Antibody variants against a Bacillota PH domain-containing protein

A tyrosine on a helix sits amid the site this antibody Fv is modelled to cover, with leucines, alanines and several acidic residues for company. The target is a PH domain-containing protein from Bacillota, and the sequence may be just one domain of it.

Target: MGYPKFDTPEEEVKRWLNHIALICVSEEFQSLKRELESLYVKSNLDNVRITAFQDALYAFLAQEDDEDCRYQSHSC

Starting design: VH: QVQLQQSGPRLVRPSQTLSLTCAISGDSILFRFLGWSWIRQSPSRGLEWLGRTNFRSSWKDDYAVSVKSRITVNPDTSRNQFTLQLNSVTPEDTALYYCARRGVVPQFGGFAFAYWGQGTLVTVSS VL: QSALTQPASVSGSPGQSITISCTGTSSDVGRFNSVSWYQQHPDKAPKVLLYMVSKRASGVSSRFSGSKSGNTASLTISGLQAEDQADYHCSSRLWGFKAVFGGGTKLTVL

This is the structural model for those sequences.
């Protein structure tokens, strides 16, 4: 994560909340979520909507860690 | 069900390119929630992750720093397989090479390598 | 990106419990809940035992359990059996989609 080091705790929380909100409305996230929903229905999993949402967010955030690493970090 | 079948030469001369192929059955290389890796094993270094490719909106690659200047992992969607190319090999590249499937979400193993190829012992020698 | 630290060998008698440690850093084991453990018998590919620190892979005995505290993950094998004699490897996710393995632990059942 490439956060500025001198944010106040409140500023950090607000930044994270805004970030998560933008992820959730994005076309890429919704596409990942819909694909997982379809697969999980076919696999007869319980709580398909919640599980697909959580897994899509997990996959999206994992990819962002990679992009942050490539863009802002020297030691990836 | 899911199987990874490796192929490629077992003897490579120093300075040449090591090339191995991993054929996938039971999964699609285009499935966005999996990643495809090469891992090698030697007595001196143990298991060593080398690199991966996976598809999301485009093909994404990552490579271990130790080999980044010499390695390429290439998908081949038409044959449902992926290859390792390691350039300019030395005897230190002698190892047992594995391909492996990795999940990228909890339902598919949460970044664990659940499926492995059979392994290919590659000797780099004159 | 240094290998995770495992003991080179551990031993135990049938019926005992043993624990194998896997120590990394705050950038790998301490950062992600993605530690996995693999069993490897001679001339065989590694087989996943545990993933996401403590979840057992399909078909894996409940004698195998995992935990993590700080930068150290642990594999515990209870009720040790002769067939548990093998090499054991841990792995963690790194930043991006990279991975790192431990140096491996040879388990001997006496």
């Amino acid at each position: 994560m490439g956060y500025p080091k001198f944010d106040t705790p409140e500023e950090e929380v607000k930044r994270w909340l805004n970030h998560i909100a933008l992820i959730c409305v994005s076309e890429e996230f919704q596409s990942l979520k819909r694909e997982l929903e379809s697969l999980y229905v076919k696999s007869n999993l319980d709580n398909v909507r919640i599980t697909a949402f959580q897994d899509a967010l997990y996959a999206f955030l994992a990819q962002e860690d990679d992009e942050d690493c490539r863009y802002q970090s020297h030691s990836c | 069900q899911v199987q990874l079948q490796q192929s490629g030469p077992r003897l490579v001369r120093p300075s040449q390119t090591l090339s191995l192929t991993c054929a996938i059955s039971g999964d699609s290389i285009l499935f966005r929630f999996l990643g495809w890796s090469w891992i090698r094993q030697s007595p001196s270094r143990g298991l060593e992750w080398l690199g991966r490719t996976n598809f999301r909106s485009s093909w994404k690659d990552d490579y271990a720093v130790s080999v980044k200047s010499r390695i390429t992992v290439n998908p081949d969607t038409s044959r449902n397989q992926f290859t390792l190319q390691l350039n300019s090999v030395t005897p230190e590249d002698t190892a047992l090479y594995y391909c492996a499937r990795r999940g990228v979400v909890p339902q598919f193993g949460g970044f664990a390598f659940a499926y492995w190829g059979q392994g290919t012992l590659v000797t780099v020698s004159s | 990106q240094s290998a995770l630290t495992q003991p080179a060998s551990v031993s135990g008698s049938p019926g005992q419990s043993i624990t194998i440690s896997c120590t990394g850093t705050s950038s790998d084991v301490g950062r992600f809940n993605s530690v996995s453990w693999y069993q490897q018998h001679p001339d065989k590919a590694p087989k996943v035992l545990l993933y996401m620190v403590s979840k057992r892979a399909s078909g894996v005995s409940s004698r195998f359990s995992g935990s993590k505290s700080g930068n150290t993950a642990s594999l515990t094998i209870s009720g040790l059996q002769a067939e548990d004699q093998a090499d054991y490897h841990c792995s963690s996710r790194l930043w991006g989609f990279k991975a790192v393995f431990g140096g491996g632990t040879k388990l001997t059942v006496l």

All structures and changes in binding here come from computation, not measurement. Numbering runs sequentially along each chain rather than by an antibody scheme.

That tyrosine, target Tyr58, meets heavy CDR3 at the start. Heavy CDR1 lies along target Ser31 to Leu39, and light CDR3 reaches the area around target Asp65. Each round is compared with the parent, the best design so far.

Round 1 makes heavy F111K, a poorer predicted binder. The parent's phenylalanine, in CDR3, rests against target Tyr58 and Ala62, while the lysine variant cannot be placed reliably. A flexible, charged chain probably covers this nonpolar patch less well than a ring.

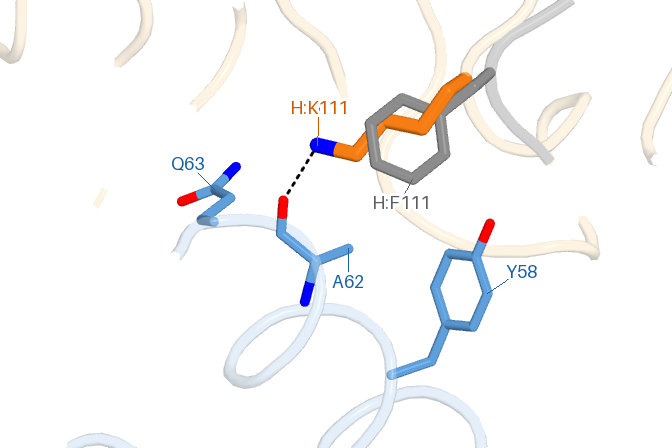
Heavy F111K, with the old side chain in gray, the new one in orange, and target Tyr58, Ala62 and Gln63 in blue. These views use one predicted model apiece and draw its polar contacts as dashes; some don't hold up in repeat predictions, and the text doesn't count them.

In round 2, heavy P106L is computed to be strongly unfavorable. This CDR3 proline also lies against target Tyr58. Leucine yields no trustworthy model of the complex, so one can only infer that proline's compact shape or backbone restraint matters.

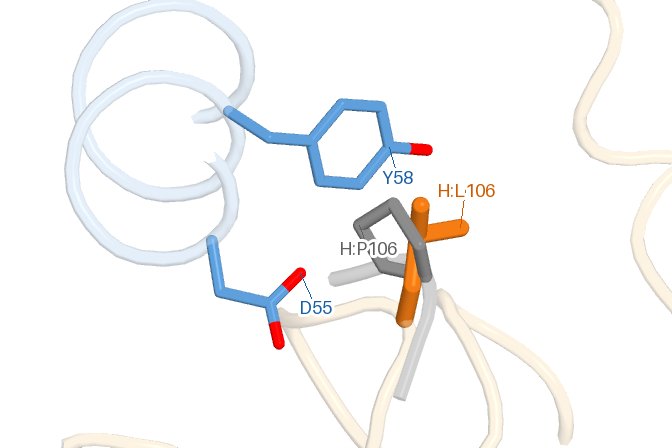
Heavy P106L beside target Asp55 and Tyr58.

Light L94A, in round 3, gives a better predicted binder and becomes the parent. Neither residue at this CDR3 position keeps a contact with the target, so the contacts do not explain the gain. A smaller side chain might let the loop settle differently.

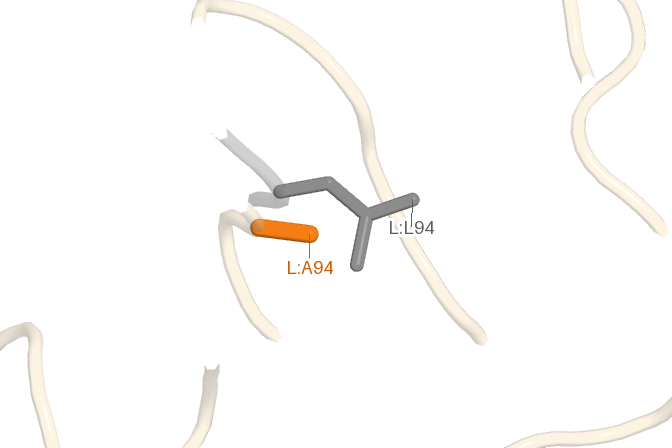
Light L94A, with no target residue near enough to draw.

Round 4 pairs light R31T with light G96S, and the result is a much poorer predicted binder. Both original residues engage target Asp65, the CDR1 arginine by a salt bridge and the CDR3 glycine by a backbone hydrogen bond. Threonine holds no contact, and serine only grazes target Asp66 and Glu67. Heavy Arg52 also loses its salt bridge to target Asp66. Weaker pairing with this acidic stretch is a likely cause, though neither mutation is tested alone.

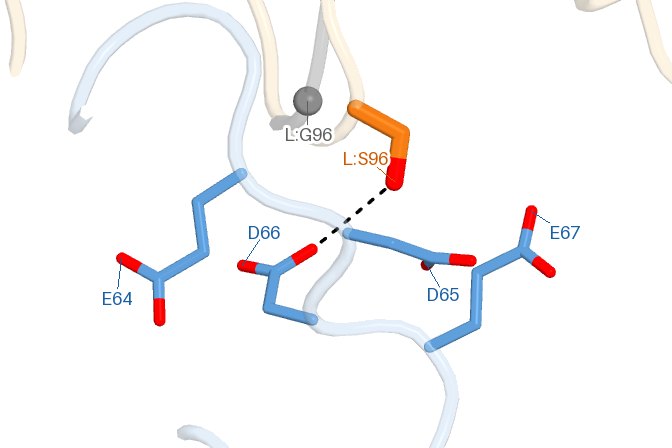
Light G96S near target Glu64, Asp65, Asp66 and Glu67, with the old binder laid onto the new pose.

Heavy Q107P, in round 5, is computed to be very unfavorable. The CDR3 glutamine leans on target Tyr40 and Leu45, and with proline the binding arrangement becomes uncertain. Proline has less reach and may also bend the loop out of shape.

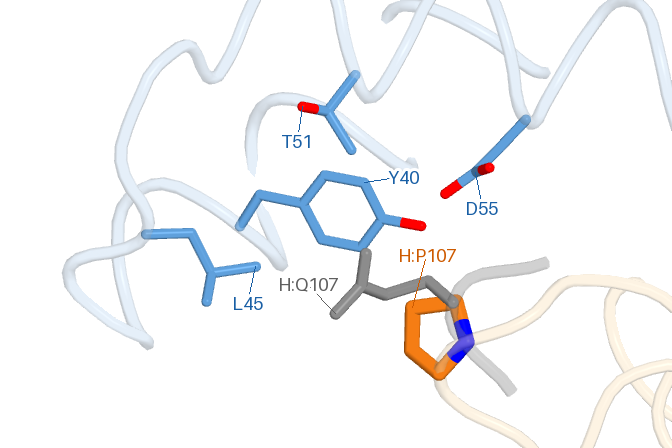
Heavy Q107P with target Tyr40, Leu45, Thr51 and Asp55.

Round 6 combines heavy F31P and heavy P106A into a far poorer predicted binder. In the parent, the CDR1 phenylalanine touches target Leu39 and the CDR3 proline touches target Tyr58. The variant has no dependable placement. Adding one proline and removing another could disturb either loop.

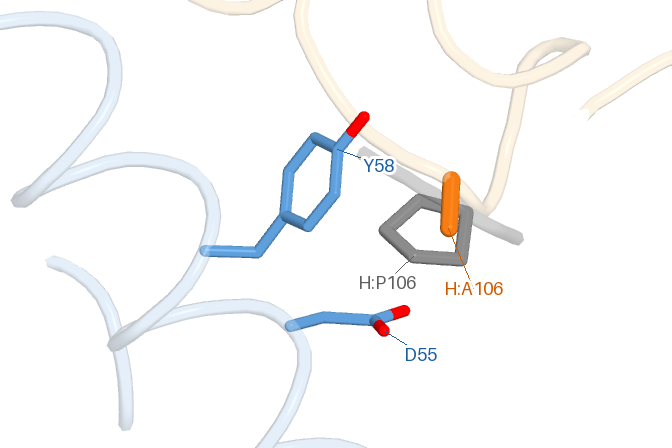
Heavy P106A near target Asp55 and Tyr58, with the variant laid onto the earlier design's pose.

For round 7, heavy R32Y and heavy F33W together are computed to be strongly unfavorable. The CDR1 arginine hydrogen bonds to target Ser31 and forms a salt bridge with target Glu35, while the phenylalanine nestles among target Leu32, Glu35, Leu36 and Ala59. No convincing complex emerges for the variant. Lost charge, crowding by tryptophan, or both could be responsible.

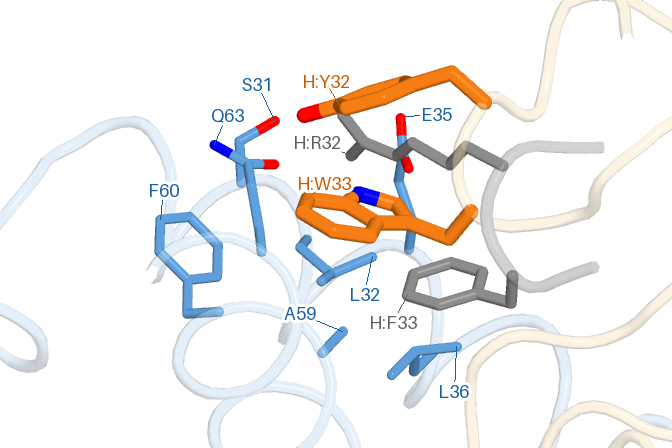
Heavy R32Y and F33W facing target Ser31, Leu32, Glu35, Leu36 and Ala59.

Round 8 brings heavy F31S and light F32Y, a better predicted binder, and both are carried forward. The serine gives up contact with target Leu39, which heavy Phe33 picks up. In light CDR1, tyrosine keeps the ring against target Asp65 and adds a hydrogen bond to it. A hydroxyl suits a carboxylate, but this round cannot divide the credit.

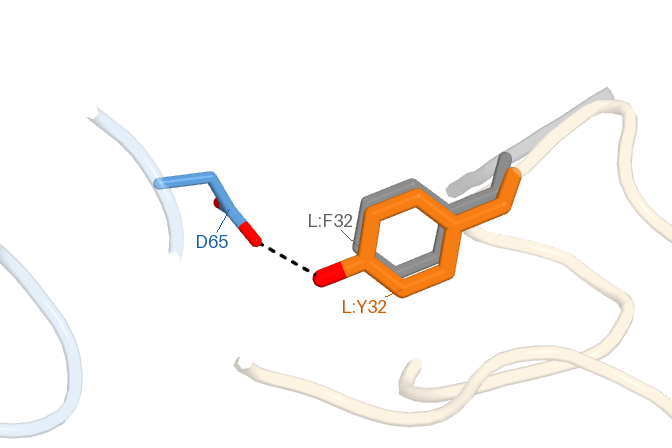
Light F32Y beside target Asp65.

Heavy V104G with light W95R, in round 9, is computed to be unfavorable. Heavy position 104 only brushes target Tyr58 and Ala59 either way. The light CDR3 tryptophan spreads over target Cys69, Gln72 and Ser73, whereas arginine lies against target Cys76 instead. Heavy Val105 also loses touch with target Ala59. The missing ring or a loop loosened by glycine might explain the result.

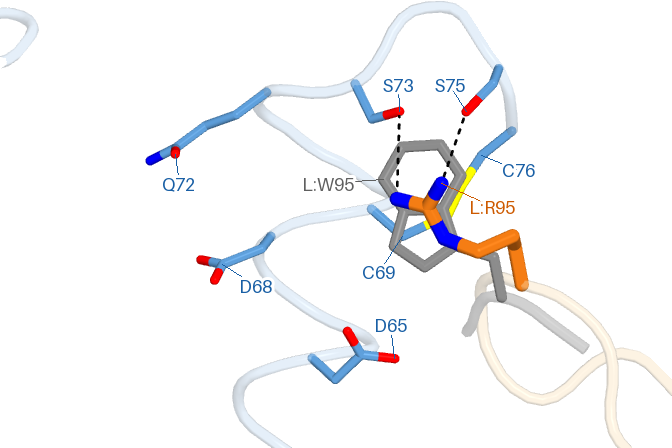
Light W95R with target Cys69, Gln72, Ser73 and Cys76 among the residues shown.

Round 10 tries heavy V104L, which is a better predicted binder and the new parent. Valine skims target Tyr58 and Ala59, and leucine skims only the tyrosine. The contacts offer no explanation, although the larger side chain could help support heavy CDR3.

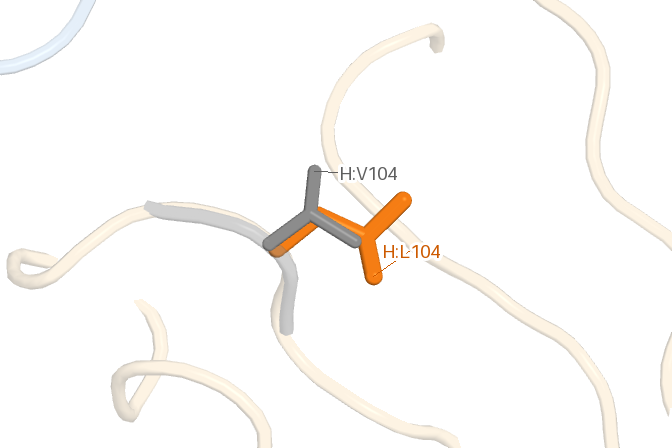
Heavy V104L, with no target residue within drawing range.

With heavy R32P, round 11 produces a poorer predicted binder. Proline sits against target Leu32 and Glu35, but it cannot supply arginine's hydrogen bonds to target Ser31 or the salt bridge to that glutamate. Those polar interactions seem worth more than simple contact here.

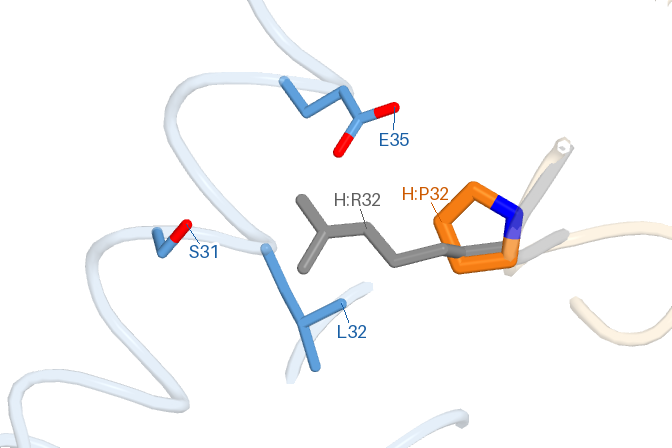
Heavy R32P against target Ser31, Leu32 and Glu35.

In round 12, light F97W is computed to be about neutral, so the parent stays. The CDR3 phenylalanine covers target Ala62, Gln63 and Asp66. Tryptophan drops the glutamine contact and hydrogen bonds to the backbone of target Ala62, while light Arg93 loses its own bond to that backbone. It looks like an even trade.

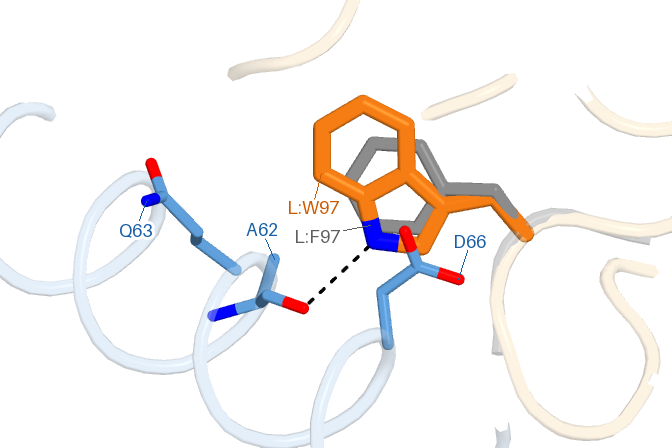
Light F97W beside target Ala62, Gln63 and Asp66.

Round 13 joins heavy R52D to heavy F111R and gives a much poorer predicted binder. In CDR2, aspartate removes a close approach of like charges with target Arg70, but also the salt bridge to target Asp66. The new heavy Arg111 pairs with target Asp66, leaving the patch at target Tyr58 and Ala62. A relocated salt bridge apparently cannot replace the ring, which fits round 1, though either mutation may contribute.

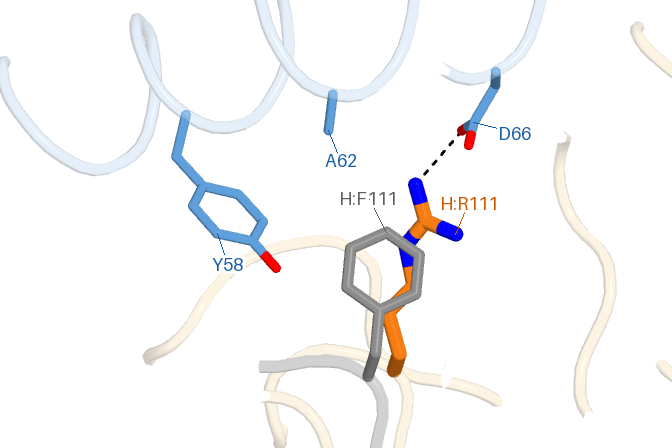
Heavy F111R with target Tyr58, Ala62 and Asp66.

Light G96K and light K98T, in round 14, are computed to be very unfavorable. The new CDR3 lysine lies against target Asp66, which glycine hardly reaches, yet forms no salt bridge. Threonine loses the old lysine's hydrogen bond to the target Ser75 backbone and its contact with target Cys76. Heavy Asp61 and Lys68 also lose hydrogen bonds, to target Arg70 and His74 respectively. Together the mutations appear to loosen the hold on the target's tail.

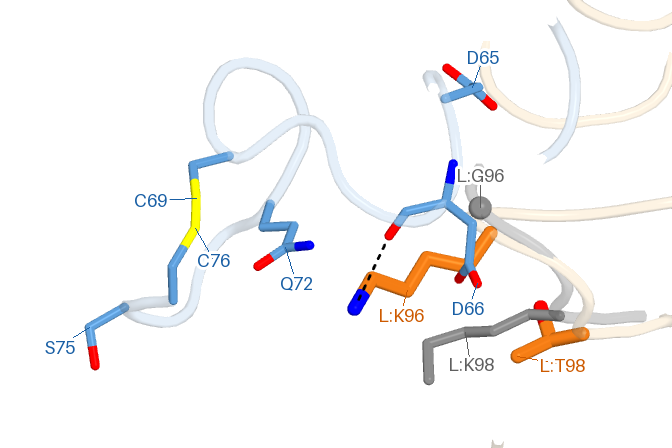
Light G96K and K98T near target Asp65, Asp66, Cys69, Gln72, Ser75 and Cys76.

Round 15 makes light Y32F, and the variant is a poorer predicted binder. Without the hydroxyl, the hydrogen bond to target Asp65 disappears and the ring scarcely meets that residue. This reversal isolates one mutation from round 8 and supports a contribution from the tyrosine, leaving that of heavy F31S unknown.

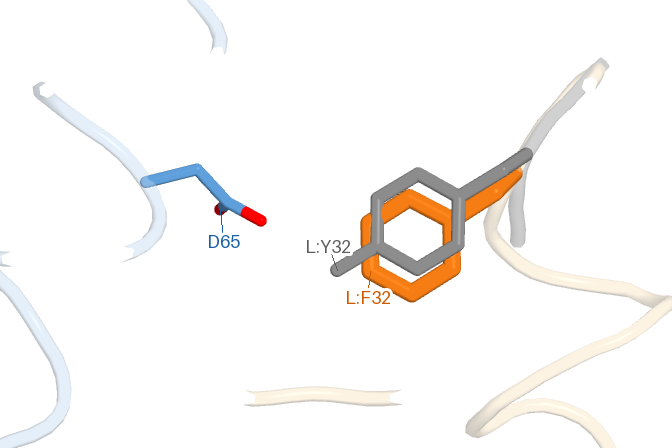
Light Y32F next to target Asp65.

Heavy V105Y, in round 16, is computed to be strongly unfavorable. The CDR3 valine fits against target Asp55 and Ala59, whereas the tyrosine variant cannot be positioned with confidence. The space probably has no room for a large ring.

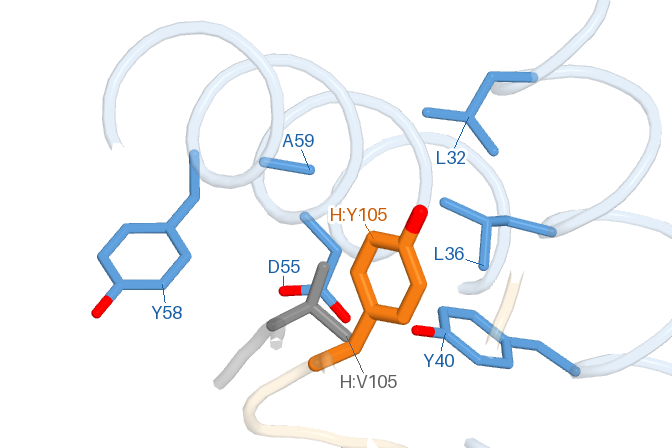
Heavy V105Y among target Leu32, Leu36, Tyr40, Asp55, Tyr58 and Ala59.

The best design overall is the round 10 variant, carrying heavy F31S and V104L with light F32Y and L94A. It is a far better predicted binder than the start, and its interface is modelled with confidence.

Final design: VH: QVQLQQSGPRLVRPSQTLSLTCAISGDSILSRFLGWSWIRQSPSRGLEWLGRTNFRSSWKDDYAVSVKSRITVNPDTSRNQFTLQLNSVTPEDTALYYCARRGLVPQFGGFAFAYWGQGTLVTVSS VL: QSALTQPASVSGSPGQSITISCTGTSSDVGRYNSVSWYQQHPDKAPKVLLYMVSKRASGVSSRFSGSKSGNTASLTISGLQAEDQADYHCSSRAWGFKAVFGGGTKLTVL

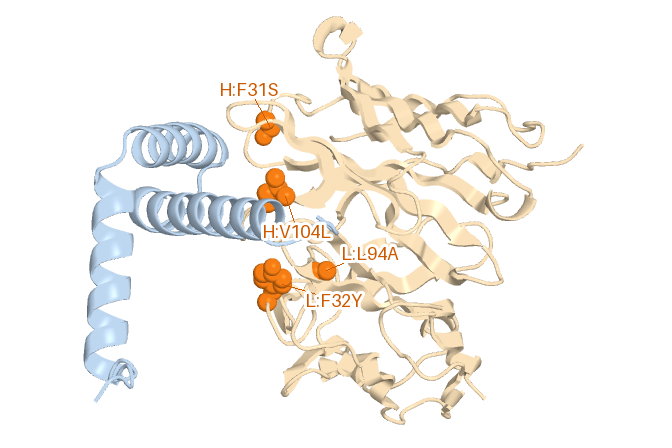
The whole final complex, with the target pale blue, the binder pale orange and the side chains that differ from the start as orange spheres.

For this target, the predictions favor a closely fitted nonpolar center with polar partners on either side. Heavy CDR3 supplies the center, with compact Val105 against target Asp55 and Ala59, Pro106 and aromatic Phe111 on target Tyr58, and Gln107 extending to target Tyr40 and Leu45. On one side, heavy Arg32 offers charge and hydrogen bonds to target Glu35 and Ser31, while heavy Phe33 covers the nearby leucines. On the other, target Asp65 and Asp66 are met by positive charges and hydrogen bond donors from light Arg31, Tyr32 and Arg93 and heavy Arg52. Light position 97 accepts either phenylalanine or tryptophan. Light Trp95 and Lys98 contact the tail, although neither is varied alone.

The predictions also favor alanine at light 94 and leucine at heavy 104, despite little or no target contact. They argue against extra bulk at heavy 105 or 106, positive charge at heavy 111, proline at heavy 32 or 107, and stripping target Asp65 of its hydrogen bond partners.